Target, a bacterial SRPBCC family protein: MLVTVTTELPCTVELAGDVVRSSRLLVHVYWPLLVFRPVDPPELPVTWRVEDYLVTMRLLGLVPLGRQTISISFPTTTPDRLLLRDNGSGQLLRRWDHLITIEPGSRPGRTRYTDRIDVEAGRFTVVAWAFAHMLYRWRQRRWRHLAARDFAPISAPRRDGPTGTGTSPTGRT

Starting binder, a 112-residue nanobody: EVQLVESGGGLVQAGGSLRLSCVASGITFDMFYMAWYRQPPGNERDWVATILGKSTFYADSVKGRFTVSRDNAKNTLYLQMNSLEPEDTATYYCWDDNNKIWGQGTLVTVSS

Here is the predicted structure of the unmutated complex.
């Protein structure tokens, strides 16, 4: 079943196209409805590559939804249209094929952002479809809030310091 | 096996300028998402600037004075620092978040 949700972002197409490649953006915009934990590789890349990423998901951080594969690709991009695809799948969600389209908005400095999701969950497909409508409207609201703040919450890379430093706030020597 | 080497630090008077360089070397590296940090003497390491694709982000304390840029042909990240103030005195590090590595750091001292 197909879900298509569109919004306008208060940012340039170039900025939206750059930040959509950030894994921190994905984590931020789904929170708190879906919470992800990386499995393989053991950490998400800072910037998405054309690879498969195994994660676990929790609904509201509480209900385990099992393992999901995030399968990233960048379909053919035109000068005025950027595409990012997550052709996701898992045992519970047999198909969660997500296409992001980023295009010029109503005027310069505005971006038209579209989420298109093709979902299949066997007997639960209608429920998953209804949930996707709610989830991506929430996700797009969070996108608008980030864009209005020039993506400040995700503009700095990691704050957890150098490798293996659990509690170092700035990588103090 | 990626390595980051910063250079361009030194002593400069307040109001002066410096350009820091961070050269990346190794078999494979991706300069799409890189950052500059600084550690003032006796203090925590603070975020300074980020480059993400063509987009740049700055800490409020350096906005309008510092500019981050990249030369992919030379595998080099730059930090142009203008209108330097004594509080900009720190060891400056580049950070490659993809490989989770720091450079060695380069000391910048701004005298009043």

Residues are numbered sequentially along each chain, not by an antibody scheme. The structures and outcomes described here are computed predictions that no experiment has verified.

The site combines a helical stretch of the target from Glu14 to Arg24, a loop bearing Glu43, Val46 and Thr47, and a mostly looped segment from Asp150 onward. The binder's CDR2 lies along the helix around target Asp18, while CDR1 and CDR3 reach target Val46. Binder framework residues meet the later segment. Every substitution below is made in the binder, starting from the running best.

## Variant 1

As a result of Tyr33 to Phe, Leu52 to Ile and Lys54 to Thr, much predicted affinity is lost. Originally, Tyr33 in CDR1 rests on target Val46 and Pro157 and hydrogen-bonds to the backbone of target Ile154. In CDR2, Leu52 covers target Asp18 and Val19, and Lys54 lies against target Glu14. The variant has no reliable placement, so no single cause can be identified.

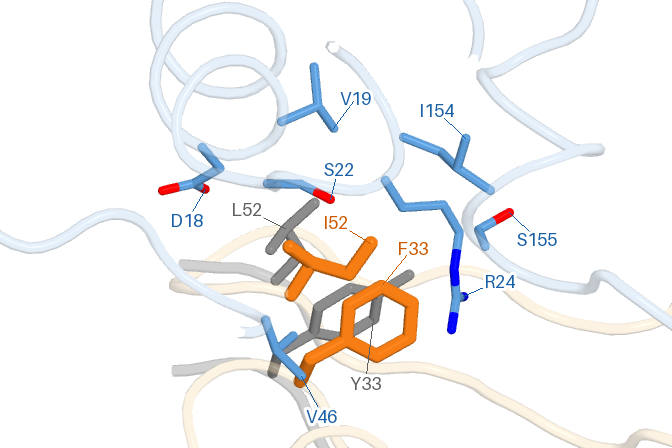
Tyr33 to Phe and Leu52 to Ile near target Asp18, Val46 and Ile154, with old side chains gray, new ones orange and target residues blue. Only one of the repeated predictions is pictured each time, with dashes for its possible hydrogen bonds; a bond that most other predictions lack is treated as absent in the text.

## Variant 2

The binder bearing Thr50 to Ile and Leu52 to Phe, both in CDR2, is predicted to engage the target less tightly than the running best does. Thr50 hydrogen-bonds to the backbone of target Ser155, which an isoleucine side chain cannot do, and phenylalanine adds bulk beside the helix. Either could matter, but the model leaves the new contacts unresolved.

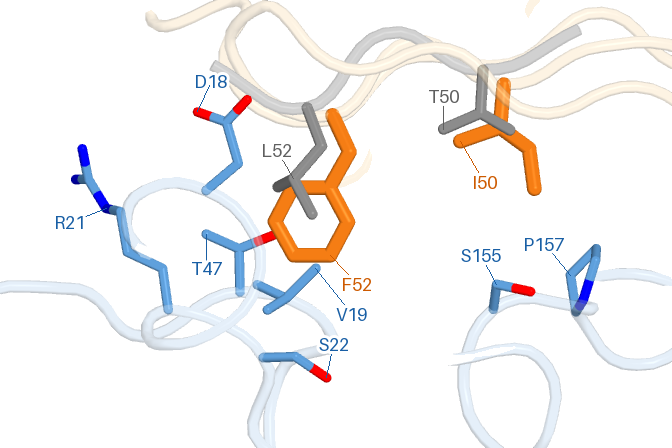
Thr50 to Ile and Leu52 to Phe near target Asp18, Val19 and Ser155.

## Variant 3

Predicted affinity following Phe32 to Arg, Leu52 to Phe and Gly53 to Lys turns out far lower. Phe32 in CDR1 packs against target Arg21 and Thr47, and Gly53 only grazes target Asp18. No dependable pose emerges. Arginine might be repelled by target Arg21, or the larger CDR2 side chains might crowd the helix.

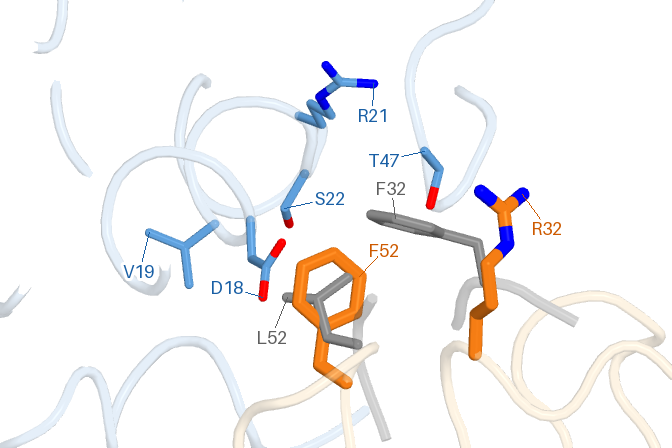
Phe32 to Arg and Leu52 to Phe near target Asp18, Arg21 and Thr47.

## Variant 4

Modelling Lys100 to Arg in CDR3 suggests better binding to the target. The lysine merely brushes target Glu43, Val46 and Thr163. Arginine hydrogen-bonds to the backbone of target Thr163, and its own backbone pairs with that of target Thr165.

Elsewhere, binder Asp46 gains a salt bridge to target Arg159, while binder Tyr37 and Thr50 lose hydrogen bonds to the target backbone. The gain belongs to this one substitution, perhaps because arginine's broad polar tip helps settle the loop. This variant becomes the running best.

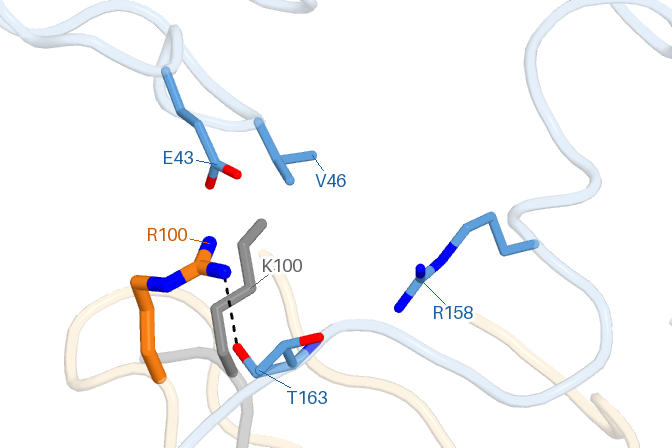
Lys100 to Arg near target Glu43, Val46 and Thr163.

## Variant 5

Carrying Tyr33 to Phe and Leu52 to Ile, the binder is predicted to be much weaker than the running best. Tyr33 had touched target Val46, and Leu52 target Asp18 and Val19, but the variant cannot be placed with confidence. The pair fares poorly even with Lys54 intact, and the contacts do not reveal why.

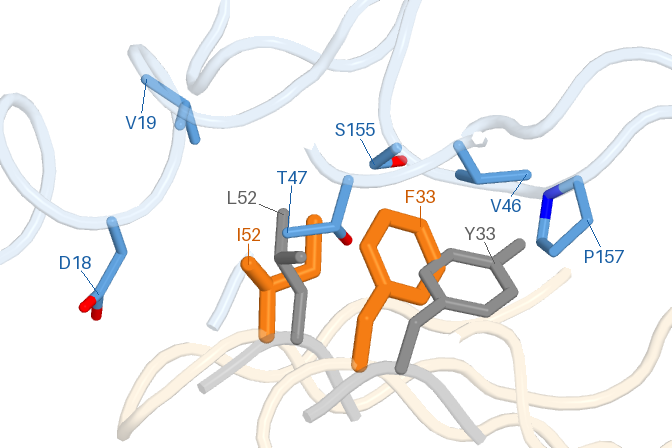
Tyr33 to Phe and Leu52 to Ile near target Asp18, Val19 and Val46.

## Variant 6

Leu52 to Gln with Ser55 to Arg appears strongly detrimental to predicted binding. Ser55 in CDR2 hydrogen-bonds to target Asp18 through both backbone and side chain. Arginine complements that charge but may be too long for so close a fit, while glutamine makes a hydrophobic contact polar. Without a trustworthy pose, both explanations are tentative.

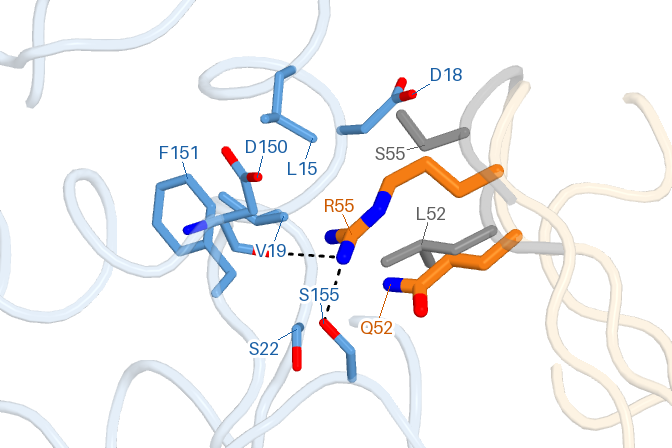
Leu52 to Gln and Ser55 to Arg near target Leu15, Asp18 and Val19.

## Variant 7

With Leu52 to Ile and Asp97 to Glu, predicted affinity is gained. Asp97 in CDR3 touches only target Val46. Glutamate, one carbon longer, keeps that contact and reaches a salt bridge with target Arg24. Ile52 stays on target Asp18 but leaves Val19.

Binder Tyr33 now hydrogen-bonds to target Arg24 and Ile154, and binder Thr50 regains its bond to target Ser155. The salt bridge may contribute, but neither substitution is tested alone. Both are carried forward.

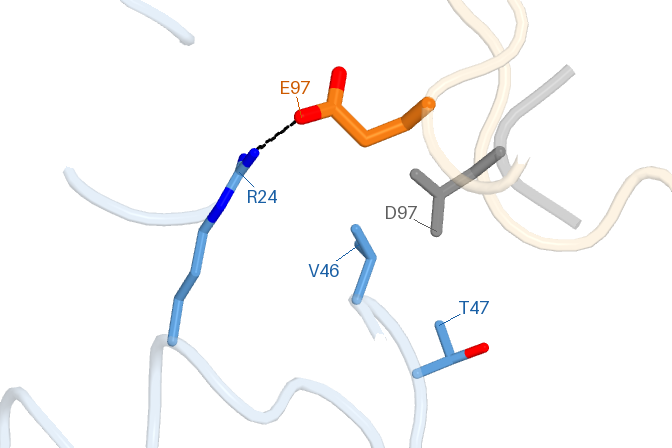
Asp97 to Glu near target Arg24, Val46 and Thr47.

## Variant 8

The binder bearing Phe32 to His, Lys54 to Ser and Arg100 to Lys is expected to engage the target far less tightly than the running best does. His32 loses the packing on target Asp18, Arg21 and Thr47. Lys100 fails to keep the salt bridge that Arg100 now makes with target Glu43. Ser54 trades contact with target Glu14 for another hydrogen bond to Asp18, and the binder shifts. The new bond apparently cannot offset the losses.

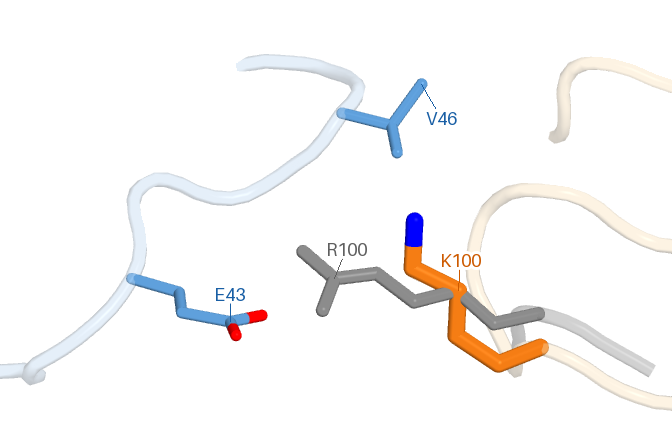
Arg100 to Lys near target Glu43 and Val46.

## Variant 9

Computed affinity following Lys54 to Arg, Glu97 to Tyr and Arg100 to Ala turns out essentially unchanged. The salt bridges to target Arg24 and Glu43 both disappear. Arg54 leaves target Glu14 but keeps the backbone bond to Asp18, Ala100 pairs its backbone with that of target Thr165, and binder Ile52 gains contact with target Ile154. Neither bridge seems indispensable in this combination. The running best stands.

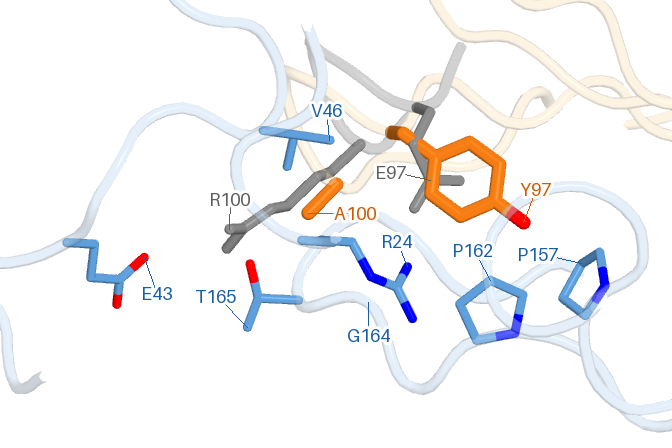
Glu97 to Tyr and Arg100 to Ala near target Arg24, Glu43 and Thr165.

## Variant 10

Modelling Glu97 to Tyr alone suggests about the same binding to the target. Tyrosine gives up target Arg24 and Val46 and rests on Pro157. As the binder shifts, its Tyr33 and Ile52 pack against target Ile154. This added packing plausibly compensates for the salt bridge. Glu97 is retained.

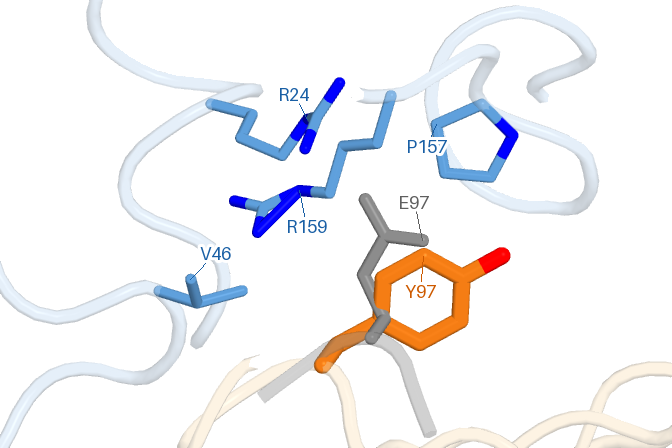
Glu97 to Tyr near target Arg24, Val46 and Pro157.

## Variant 11

Carrying Phe57 to Tyr and Ile101 to Arg, the binder is predicted to be far weaker than the running best. Phe57 in CDR2 nestles among target Leu15, Asp150 and Ser155, whereas Ile101 in CDR3 has no lasting contact. The variant's placement is uncertain. The added hydroxyl may be poorly positioned, or arginine may disturb CDR3.

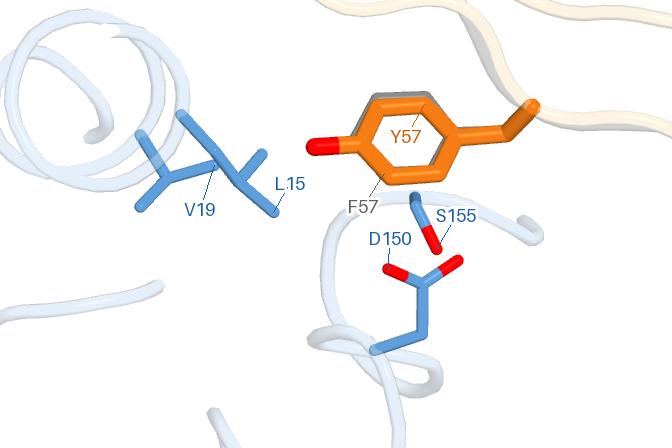
Phe57 to Tyr, laid onto the earlier design's pose, near target Leu15, Asp150 and Ser155.

## Variant 12

Phe32 to Ser with Lys54 to Arg appears very harmful to predicted binding, and no reliable pose remains. Serine is too small to replace a ring spanning target Asp18, Arg21 and Thr47. Since Arg54 is tolerated in variant 9, suspicion falls on position 32, although the accompanying substitutions differ.

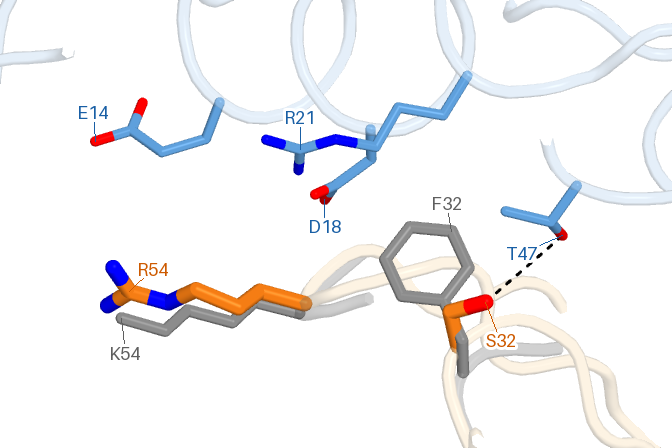
Phe32 to Ser and Lys54 to Arg near target Glu14, Asp18, Arg21 and Thr47.

## Variant 13

As a result of Phe29 to Ser and Tyr33 to Phe, both in CDR1, predicted affinity is gained. Position 29 has no persistent target contact before or after. Phe33 gives up the hydrogen bonds to target Arg24 and Ile154 and packs against Arg24 and Val46.

The contacts do not explain the gain. Phe33 and Ile52 also occur together in variants 1 and 5, so their effect seems to depend on the surrounding sequence. Both new substitutions join the running best.

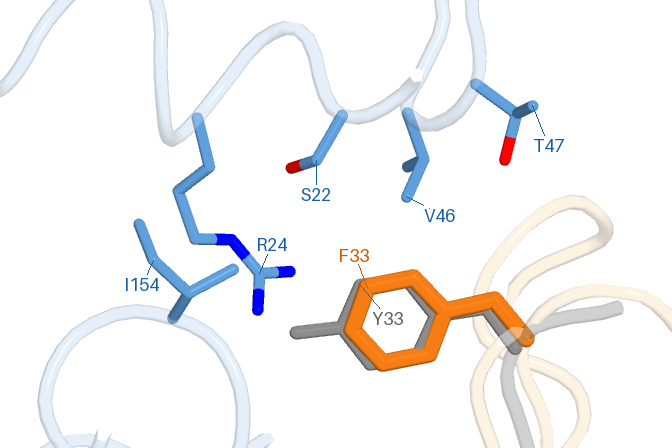
Tyr33 to Phe near target Arg24, Val46 and Ile154.

## Variant 14

The binder bearing Phe32 to Trp, Gly53 to Arg and Phe57 to His is predicted to engage the target much less tightly than the running best does. The model cannot place it reliably. Histidine offers less hydrophobic surface to target Leu15, and arginine adds bulk where glycine skims target Asp18. The effect of a larger ring against target Arg21 cannot be separated from these.

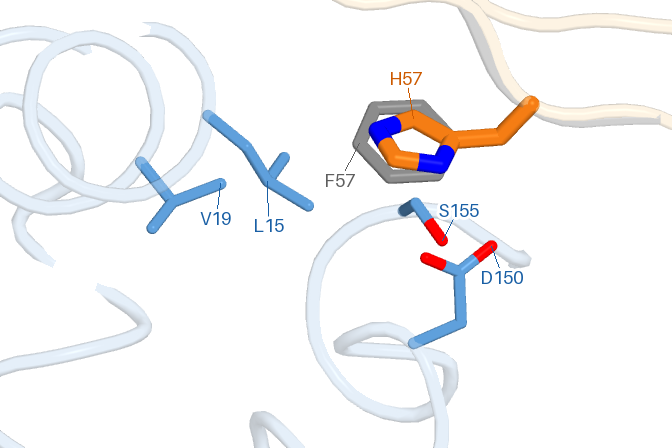
Phe57 to His, laid onto the earlier design's pose, near target Leu15, Val19 and Asp150.

## Variant 15

Predicted affinity following Phe32 to Ala, Ile52 to Leu and Ser55 to Gln turns out much lower, with no convincing pose. All three original residues touch target Asp18. Leucine has served at position 52 before, so losing the ring at 32 or the compact hydroxyl at 55 seems the likelier cause.

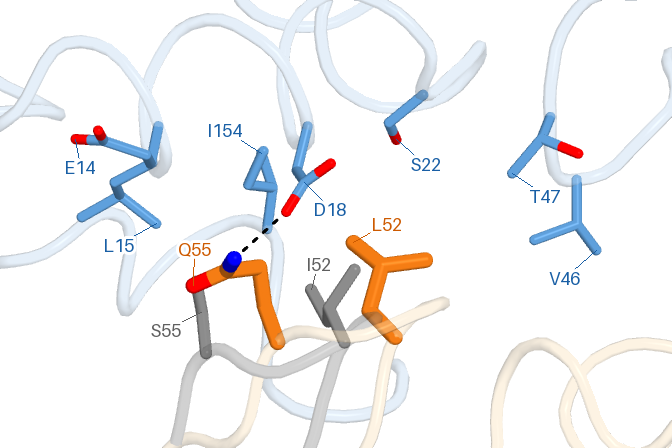
Ile52 to Leu and Ser55 to Gln near target Leu15, Asp18 and Ile154.

## Variant 16

Modelling Lys54 to Val with Arg100 to Gly suggests poorer binding to the target. Val54 keeps the backbone bond to target Asp18 but leaves Glu14. Gly100 loses the bridge to target Glu43 and makes no lasting contact. Variant 9 tolerates similar losses, but its alanine holds the backbone of target Thr165, which flexible glycine may be less able to do.

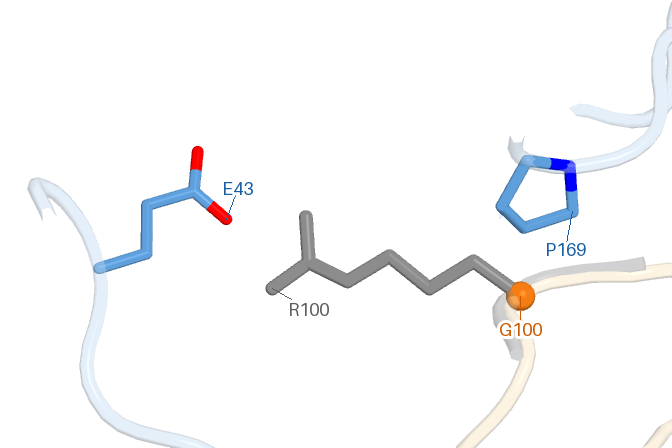
Arg100 to Gly near target Glu43 and Pro169.

## Variant 17

Carrying Phe32 to Trp, Lys54 to His and Phe57 to Trp, the binder is predicted to be stronger than the running best. Trp32 and His54 preserve their predecessors' contacts. Trp57 still packs on target Leu15 and Ser155, now reaches Val19, and hydrogen-bonds to Ser155 and the backbone of Asp150. Binder Asp46 also forms a salt bridge with target Arg159.

Tryptophan's large ring and its NH donor suit this partly hydrophobic, partly polar patch, though no variant isolates their contribution. All three substitutions are kept.

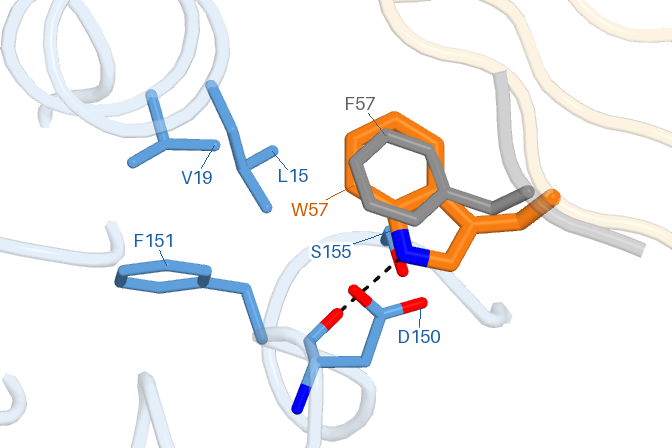
Phe57 to Trp near target Leu15, Val19, Asp150 and Ser155.

## What the target wants

Variant 17 is the best design overall, with a confidently modelled interface and far better predicted binding than the start. It carries Ser29, Trp32, Phe33, Ile52, His54, Trp57, Glu97 and Arg100.

Final sequence: EVQLVESGGGLVQAGGSLRLSCVASGITSDMWFMAWYRQPPGNERDWVATIIGHSTWYADSVKGRFTVSRDNAKNTLYLQMNSLEPEDTATYYCWDENNRIWGQGTLVTVSS

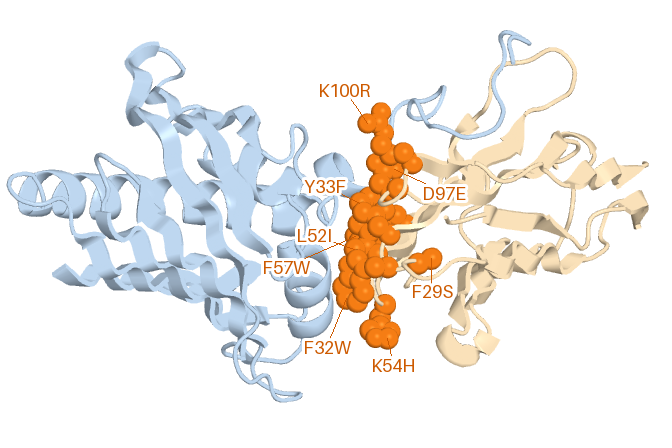
The final complex, with the target pale blue, the binder pale orange and side chains that differ from the start as orange spheres.

The predictions favor large aromatic rings at binder position 32, against target Arg21 and Thr47, and at 57, against target Leu15 and Val19. Around target Asp18 they favor a compact CDR2, with Gly53, a branched hydrophobic residue at 52 and a hydrogen-bonding serine at 55. Position 54 bonds through its backbone and accepts lysine, histidine or, in one combination, arginine. Binder Thr50 offers a hydroxyl to the backbone of target Ser155, and an aromatic residue at 33 covers target Val46.

Complementary charges surround this core. Binder Arg100 meets target Glu43, binder Glu44 and Asp46 meet target Arg159, and binder Glu97 meets target Arg24, although tyrosine does about as well at 97. Binder Tyr37, Trp47, Trp95 and Trp102, never varied here, provide aromatic packing around target Pro157 and Pro162.

The predictions argue against small or polar residues at 32, long side chains at 53 or 55, phenylalanine or glutamine at 52, and glycine at 100. These warnings come from variants with several substitutions, so each is provisional.